# Mutating an antibody Fv against archaeal Rpo5

The target is the archaeal DNA-directed RNA polymerase subunit Rpo5: MTDQKPKIQIKPSEHVLVPKHEIVGEEERRTILERYGIRPDQLPYILSSDPAAKEIGAQPGDIVKVTRRSQTAGVSIYYRYVVEG

The starting Fv, with its heavy (H:) and light (L:) chains each numbered sequentially, is: VH: QVQLEQSGAEVKKPGSSVKVSCKASGPTSPFNQDSWVRQAPGQGLEWMGRINPYNGITNYAQKFQGRVTFTADKSTATSYMELRSLKSEDTAVYYCARNELIKNGLHIVVWGLGTTVTVSS VL: DIVMTQSPLSLPVIPGEPASISCRSSQSLYLDNFGNLLDWYLQKPGQSPQLLIYLASNRASGVPDRFSGSGSGTDFTLTISRVEAEDVGVYYCLQNYDPKGPTFGGGTKLEIK

Structure prediction before any mutation:
Amino acid sequence: MTDQKPKIQIKPSEHVLVPKHEIVGEEERRTILERYGIRPDQLPYILSSDPAAKEIGAQPGDIVKVTRRSQTAGVSIYYRYVVEG
Amino acid sequence: QVQLEQSGAEVKKPGSSVKVSCKASGPTSPFNQDSWVRQAPGQGLEWMGRINPYNGITNYAQKFQGRVTFTADKSTATSYMELRSLKSEDTAVYYCARNELIKNGLHIVVWGLGTTVTVSS
Amino acid sequence: DIVMTQSPLSLPVIPGEPASISCRSSQSLYLDNFGNLLDWYLQKPGQSPQLLIYLASNRASGVPDRFSGSGSGTDFTLTISRVEAEDVGVYYCLQNYDPKGPTFGGGTKLEIK
């Protein structure tokens, strides 16, 4: 399901930026799982129906990297596991 | 904060094995791991490996690969380190230590008191 | 394996004076998304090690602000702005960069003159 209003990622201002979501490639996936010593389904979840996940075409079983930028906190990176829903 | 309680001191003969236990109490997370670190008398710290007690995934230091086994029992919140084919140079204090997730990294945060293992004939 | 080299091996200090301990790695410990994967530990006499600094510069919970960490890449420093008697012990750096596992430095013994 698409967001009821379009994601506003065309403005350069950090005040309007939505956190970037991108599907993690195979090599980065392996590295993350090895460093954390976990199975993929032990990461925090994101539903495949979540507008951010749908926008990037994420499928159940993918890992999504979430990048948040702010002038005060700098860059924050989070990983989420895509589950059906 | 988690607390780690280790089993008592052991005296072993060369060629035998030792199994040290580490019981955890307190907060838990699926990202927690138990590291094993040893320290020979008068020497520095040597990482032996770690286990995630929730899923059983292990990571052994190359030096110990094939000679050490980590296991965990979720029902008792206890992890174990078994070192086989003991030699005199394995005489050391063996620590269990909990890795915790901080800012995307796993860091060794909480340490047990250590278990002295003496290998002598 | 990543080799961690500490200096000095022994550091006698006068209480109230500053102290610095160096740690160098055989390769960069900087990892995109993680920062500098270098931690510092103190082992006081007769005790288990305790975490002082993580990710090169962050103080662990309960660590006094006289302890600070700095550096990046391959060159790192632990600084104690005013040494106290309770600070005696052996200081270890740890690389947490290698997915195959961390390695400790050889240690630096801090002692009171």

All structures and outcomes here are predicted by a model, and none comes from an experiment.

## H: G to D at position 105

The binder bearing G to D at position H:105 is predicted to engage the target more tightly than the starting sequence does. The glycine, in CDR-H3, has no stable partner, whereas aspartate forms a salt bridge with R35 on a target helix. L:N33 also gains hydrogen bonds to target E28 and K65, so the charge pair may be only part of the benefit. This candidate becomes the parent sequence.

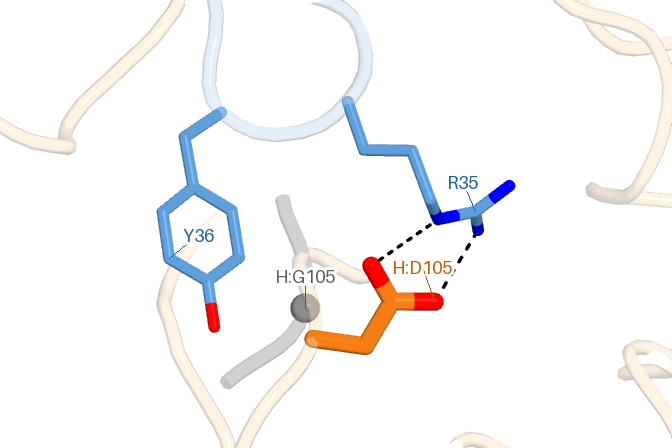
G to D at position H:105 near target R35 and Y36, with the old side chain gray, the new one orange and target residues blue. Dashes in these pictures mark polar contacts in a single prediction; some don't hold up in repeat predictions, and the text doesn't count them.

## H: Y to S at position 54

For Y to S at position H:54, the model expects binding to rise. The CDR-H2 tyrosine only grazes target Q42, while serine hydrogen-bonds to it. The shorter side chain probably puts its hydroxyl at a better distance from the glutamine amide. The mutation is carried forward.

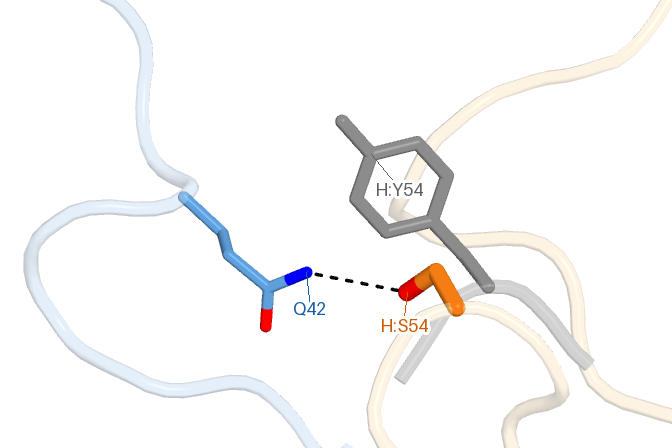
Y to S at position H:54, beside target Q42.

## H: L to D at position 101 and D to N at position 105

Here L to D at position H:101 and D to N at position H:105 are examined together. Predicted binding is greatly diminished. Position H:101 stays in marginal contact with target Y36, but neutral H:N105 gives up the R35 salt bridge. L:F34 also leaves R35, although H:Q33 gains a hydrogen bond to its backbone. Either CDR-H3 mutation could be responsible, and neither is kept.

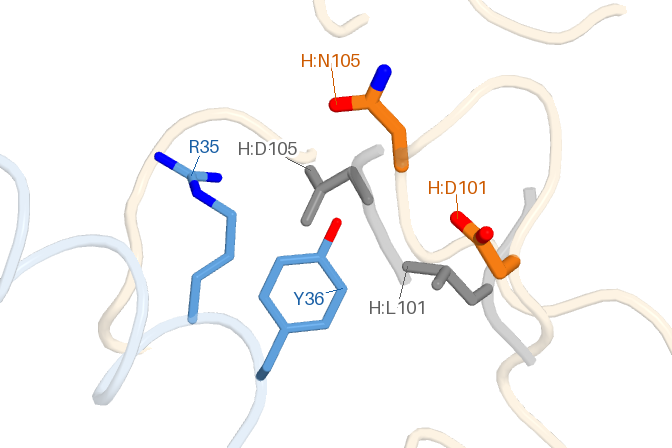
L to D at position H:101 and D to N at position H:105, with target R35 and Y36.

## H: L to I at position 101

With L to I at position H:101 present, the binder's hold is expected to loosen sharply. Isoleucine rests against target Y36, which the parent's leucine hardly reaches, so the contacts do not explain the loss. Branching closer to the backbone might disturb the shape of CDR-H3. Leucine stays.

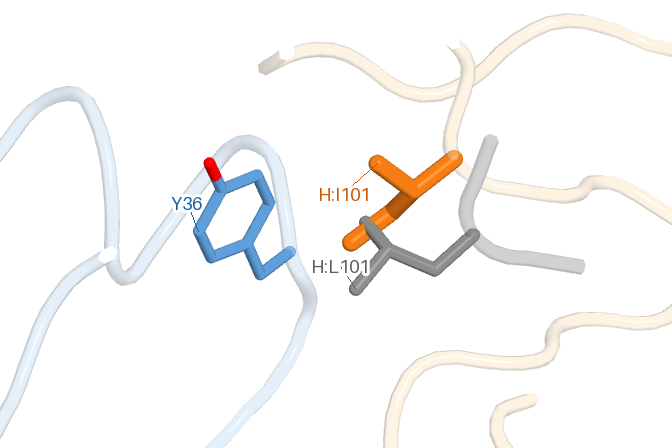
L to I at position H:101, next to target Y36.

## H: F to I at position 31 and L: F to D at position 34

If F to I at position H:31 and F to D at position L:34 are introduced, binding is predicted to weaken greatly. In the parent sequence, H:F31 in CDR-H1 lies against target Y36, I38, L43 and P44, and L:F34 in CDR-L1 lies against R35. The candidate cannot be placed reliably, so its contacts are unknown. Removing both rings plausibly costs nonpolar packing, though their effects cannot be separated. Both phenylalanines remain.

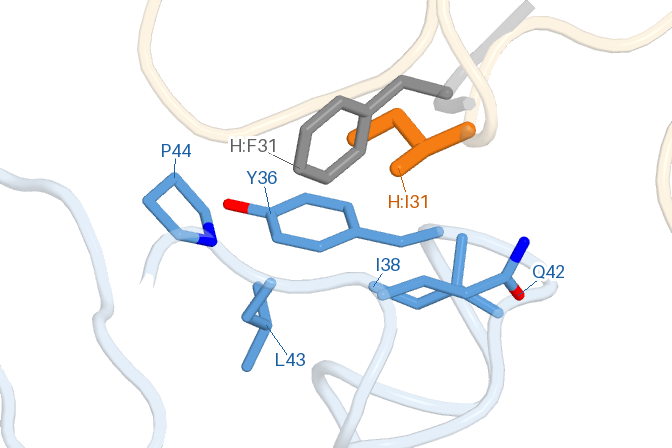
F to I at position H:31, overlaid on the parent's pose with target Y36, I38, L43 and P44.

## H: Q to L at position 33 and N to L at position 52

For the candidate with Q to L at position H:33 and N to L at position H:52, predicted affinity falls far below the parent's. H:Q33 in CDR-H1 and H:N52 in CDR-H2 hydrogen-bond to the target backbone at Y36 and G37, respectively. Leucine side chains cannot make such bonds, which may be why no dependable binding arrangement emerges. The pair is discarded.

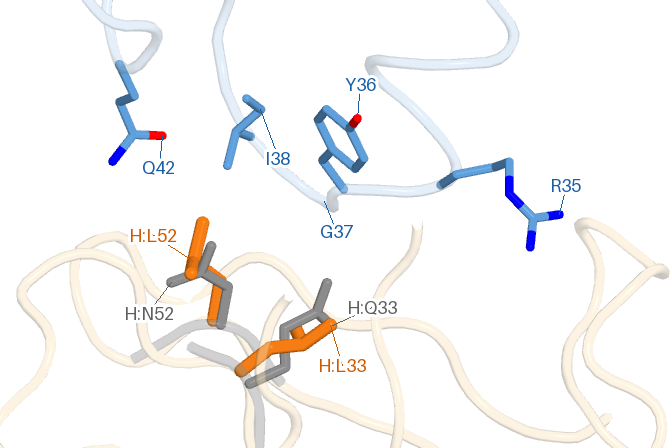
Q to L at position H:33 and N to L at position H:52, overlaid on the parent's pose around target Y36 and G37.

## H: L to F at position 106

The binder bearing L to F at position H:106 is modelled as engaging the target far less tightly than the parent sequence does. This CDR-H3 leucine sits against target Y36. With phenylalanine the complex is too uncertain to read, but a larger, rigid ring may not fit the same space. Leucine is retained.

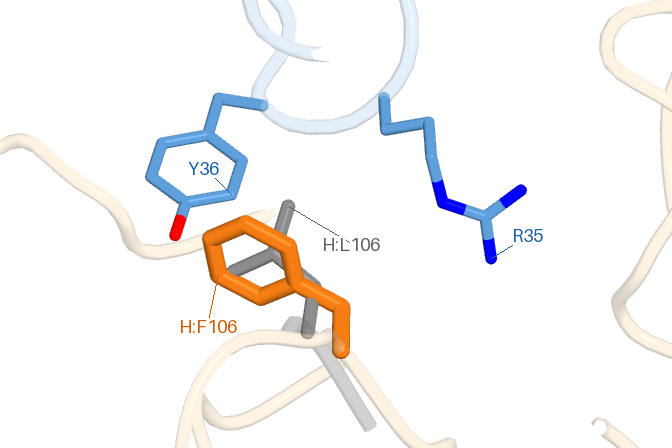
L to F at position H:106, with target R35 and Y36.

## H: F to Y at position 31

For F to Y at position H:31, the model expects binding to hold about steady. Tyrosine keeps the packing against target Y36, I38 and L43, though not P44. The shared aromatic ring seems to supply most of what this nonpolar patch needs. The parent sequence is unchanged.

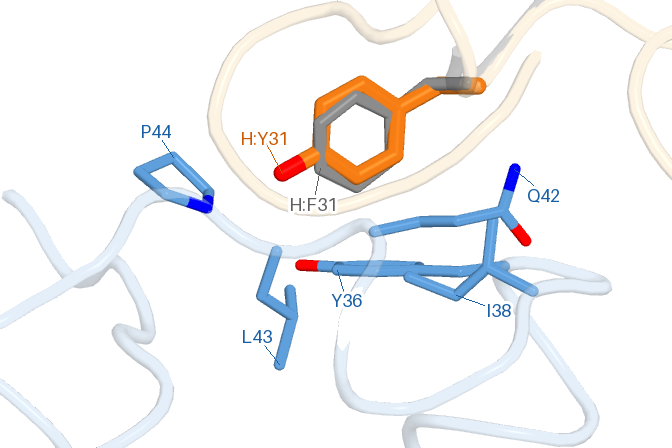
F to Y at position H:31, among target Y36, I38, L43 and P44.

## H: Q to H at position 33 and L: N to D at position 33

This candidate combines Q to H at position H:33 with N to D at position L:33. Predicted binding is enhanced. Histidine preserves the hydrogen bond to the target's Y36 backbone and adds packing against G37. In CDR-L1, aspartate keeps the contact with target I77 and forms a salt bridge with K65, but trades a hydrogen bond to E28 for a close approach of like charges. The gains apparently outweigh that repulsion. Neither mutation can be credited alone, and both join the parent sequence.

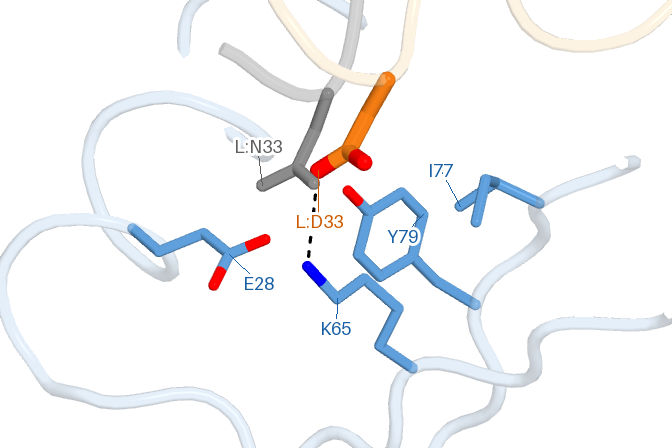
N to D at position L:33, with target E28, K65, I77 and Y79.

## H: N to R at position 55

With N to R at position H:55 in place, the binder's hold is predicted to loosen greatly. The CDR-H2 asparagine hydrogen-bonds to both the target's G37 backbone and Q42. Arginine yields no trustworthy complex; it is probably too long to reproduce this compact bridge. Asparagine stays.

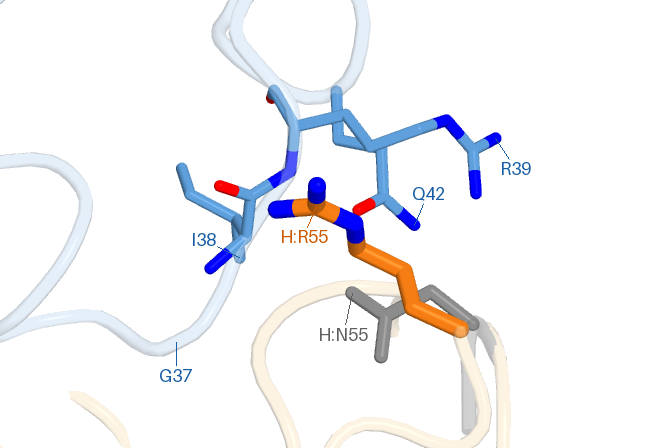
N to R at position H:55, overlaid on the parent's pose with target G37, I38, R39 and Q42.

## H: N to K at position 55

If N to K at position H:55 is introduced, binding is expected to weaken severely. Again the binder cannot be positioned with confidence. Lysine likely forfeits the same bonds to target G37 and Q42 and, like arginine, may bring positive charge too near target R39. It is not adopted.

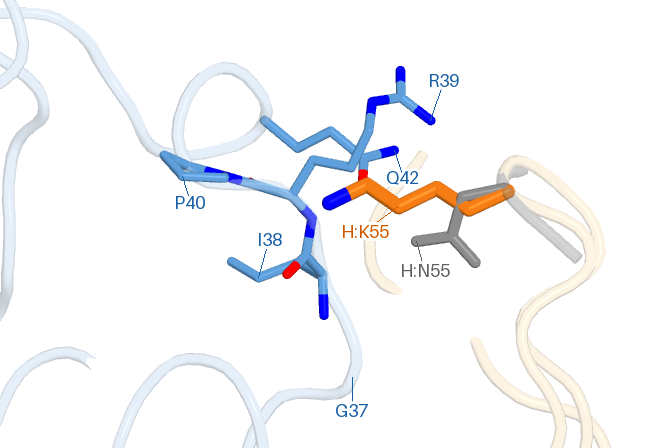
N to K at position H:55, overlaid on the parent's pose with target G37, R39 and Q42.

## H: R to D at position 50

For the candidate with R to D at position H:50, computed affinity stays roughly level. The CDR-H2 arginine only brushes target R35, and aspartate makes no lasting contact. An opposite charge looks attractive, but this short side chain presumably cannot reach R35. The parent sequence keeps arginine.

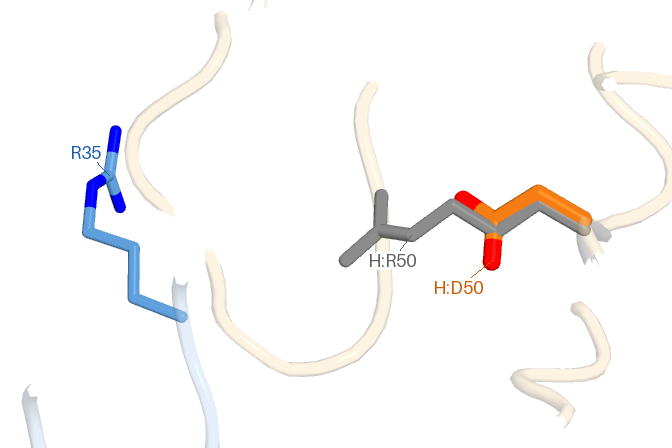
R to D at position H:50, with target R35.

## H: F to L at position 31

The binder bearing F to L at position H:31 is predicted to engage the target less tightly than the parent sequence does. Leucine still meets target Y36 and I38 but loses L43 and P44. Elsewhere, L:L31 gains packing against target R35. A smaller hydrophobic side chain at H:31 appears to cover too little of the patch, and phenylalanine remains.

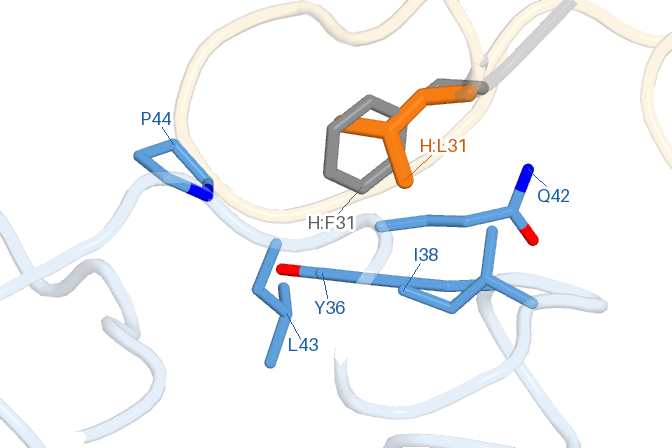
F to L at position H:31, among target Y36, I38, L43 and P44.

## H: D to P at position 105 and L: N to G at position 96

For D to P at position H:105 with N to G at position L:96, the model expects binding to fall steeply. Proline replaces the salt bridge with packing against target R35 and Y36, while glycine in CDR-L3 keeps the main-chain hydrogen bond to R35. H:N104 loses its backbone bond to target Y36, and H:P30 its contact with Q42. New packing by H:H33, H:N55 and L:P99 does not compensate. Both mutations alter backbone flexibility, so either might distort its loop. Neither is kept.

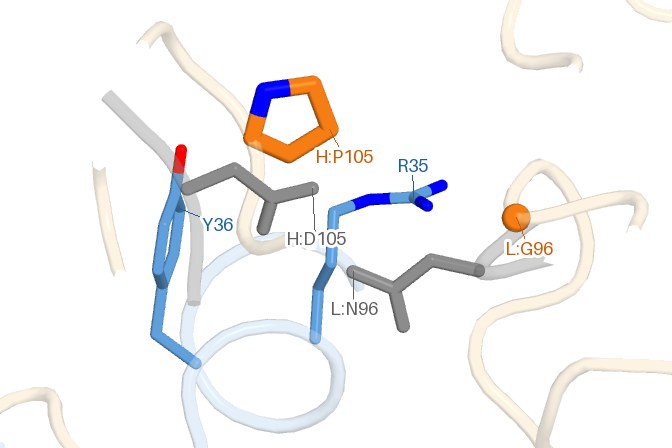
D to P at position H:105 and N to G at position L:96, with target R35 and Y36.

## L: L to H at position 31

Here L to H at position L:31 is examined. Predicted binding is essentially unaffected. This CDR-L1 leucine only skims target R35, and histidine finds no consistent partner, suggesting a peripheral position. The parent sequence stands.

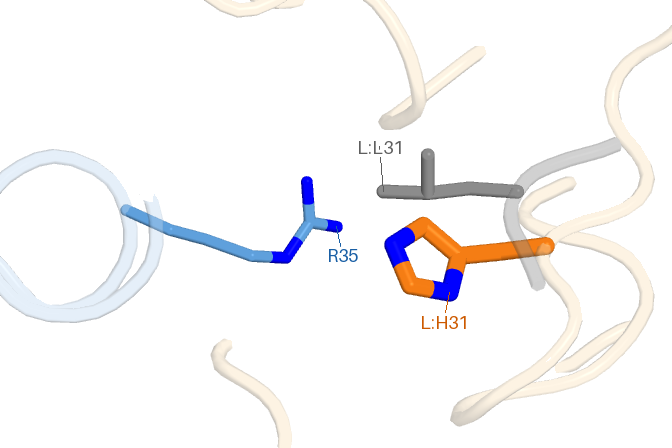
L to H at position L:31, with target R35.

## H: D to S at position 105 and L: N to D at position 96

With D to S at position H:105 and N to D at position L:96 present, the binder's hold is expected to stay about the same. Serine loses the salt bridge to target R35 and scarcely reaches Y36. L:D96 keeps the main-chain bond to R35, and L:L31 gains packing there. The salt bridge is therefore dispensable in this combination. The new aspartate might compensate electrostatically, though it forms no salt bridge itself. The pair is not carried forward.

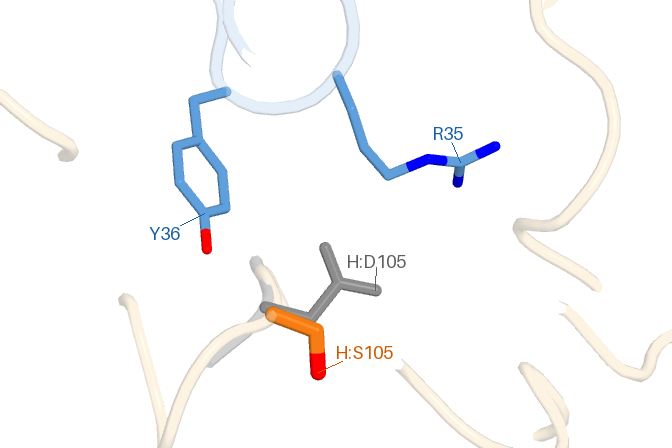
D to S at position H:105, with target R35 and Y36.

## H: F to Q at position 31

If F to Q at position H:31 is introduced, binding is predicted to weaken drastically. The model offers no reliable complex to inspect. A polar, flexible amide is presumably a poor substitute for the ring that covers target Y36, I38, L43 and P44. Phenylalanine is retained.

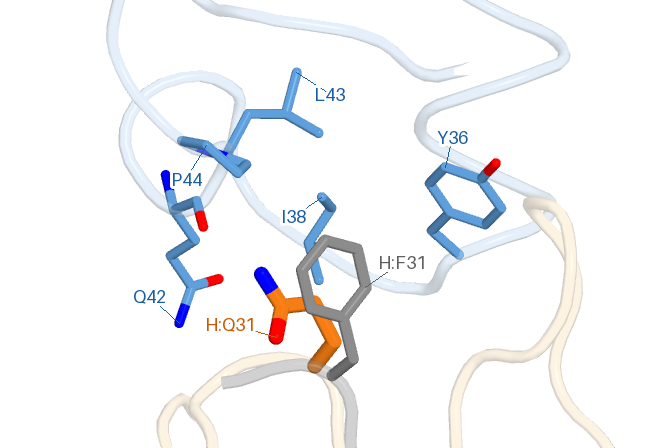
F to Q at position H:31, overlaid on the parent's pose with target Y36, I38, L43 and P44.

## H: N to P at position 104

For the candidate with N to P at position H:104, predicted affinity stays about level. This CDR-H3 position bonds to target Y36 through its backbone, and proline preserves that bond. Proline and L:F34 gain packing against target I77, as does H:K103 against Y78, without evident benefit. Asparagine stays.

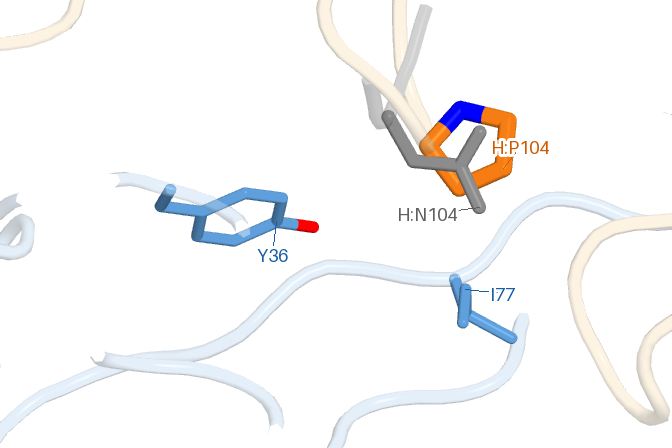
N to P at position H:104, with target Y36 and I77.

## The resulting design and what Rpo5 wants

The best design carries G to D at position H:105, Y to S at position H:54, Q to H at position H:33 and N to D at position L:33. It is predicted to bind far better than the start, with moderate confidence in the modelled interface.

Its sequence is: VH: QVQLEQSGAEVKKPGSSVKVSCKASGPTSPFNHDSWVRQAPGQGLEWMGRINPSNGITNYAQKFQGRVTFTADKSTATSYMELRSLKSEDTAVYYCARNELIKNDLHIVVWGLGTTVTVSS VL: DIVMTQSPLSLPVIPGEPASISCRSSQSLYLDDFGNLLDWYLQKPGQSPQLLIYLASNRASGVPDRFSGSGSGTDFTLTISRVEAEDVGVYYCLQNYDPKGPTFGGGTKLEIK

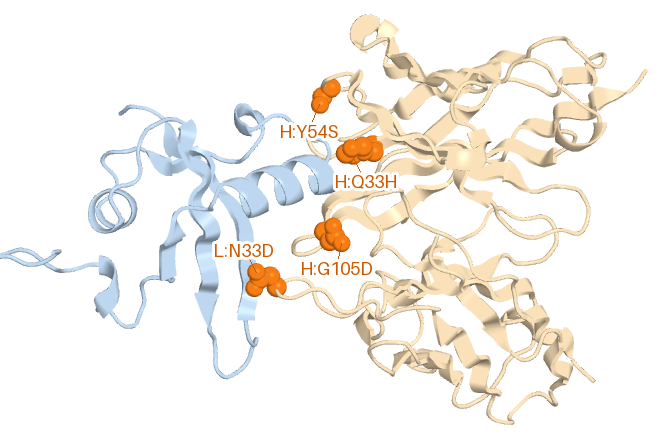
The final complex, with the target pale blue, the binder pale orange and side chains that differ from the start as orange spheres.

The predictions favor a binder that surrounds the target's helix end and adjoining loop, from R35 to P44. They favor an aromatic ring at H:31 over the nonpolar patch and leucine at H:101 and H:106 near Y36. Hydrogen bonds to the target's Y36 and G37 backbone and to Q42 call for polar side chains of suitable reach, as in H:H33, H:N52, H:S54 and H:N55.

Around target R35, the favored design has aspartate at H:105, packing from L:F34 and main-chain bonds from L:N96 and L:Y97, although H:S105 paired with L:D96 does about as well. L:D33 facing target K65 is favored in combination with H:H33.

The predictions argue against nonaromatic replacements at H:31, long positive side chains at H:55, and even conservative swaps of the CDR-H3 leucines. They also disfavor leucines together at H:33 and H:52, and proline at H:105 combined with glycine at L:96.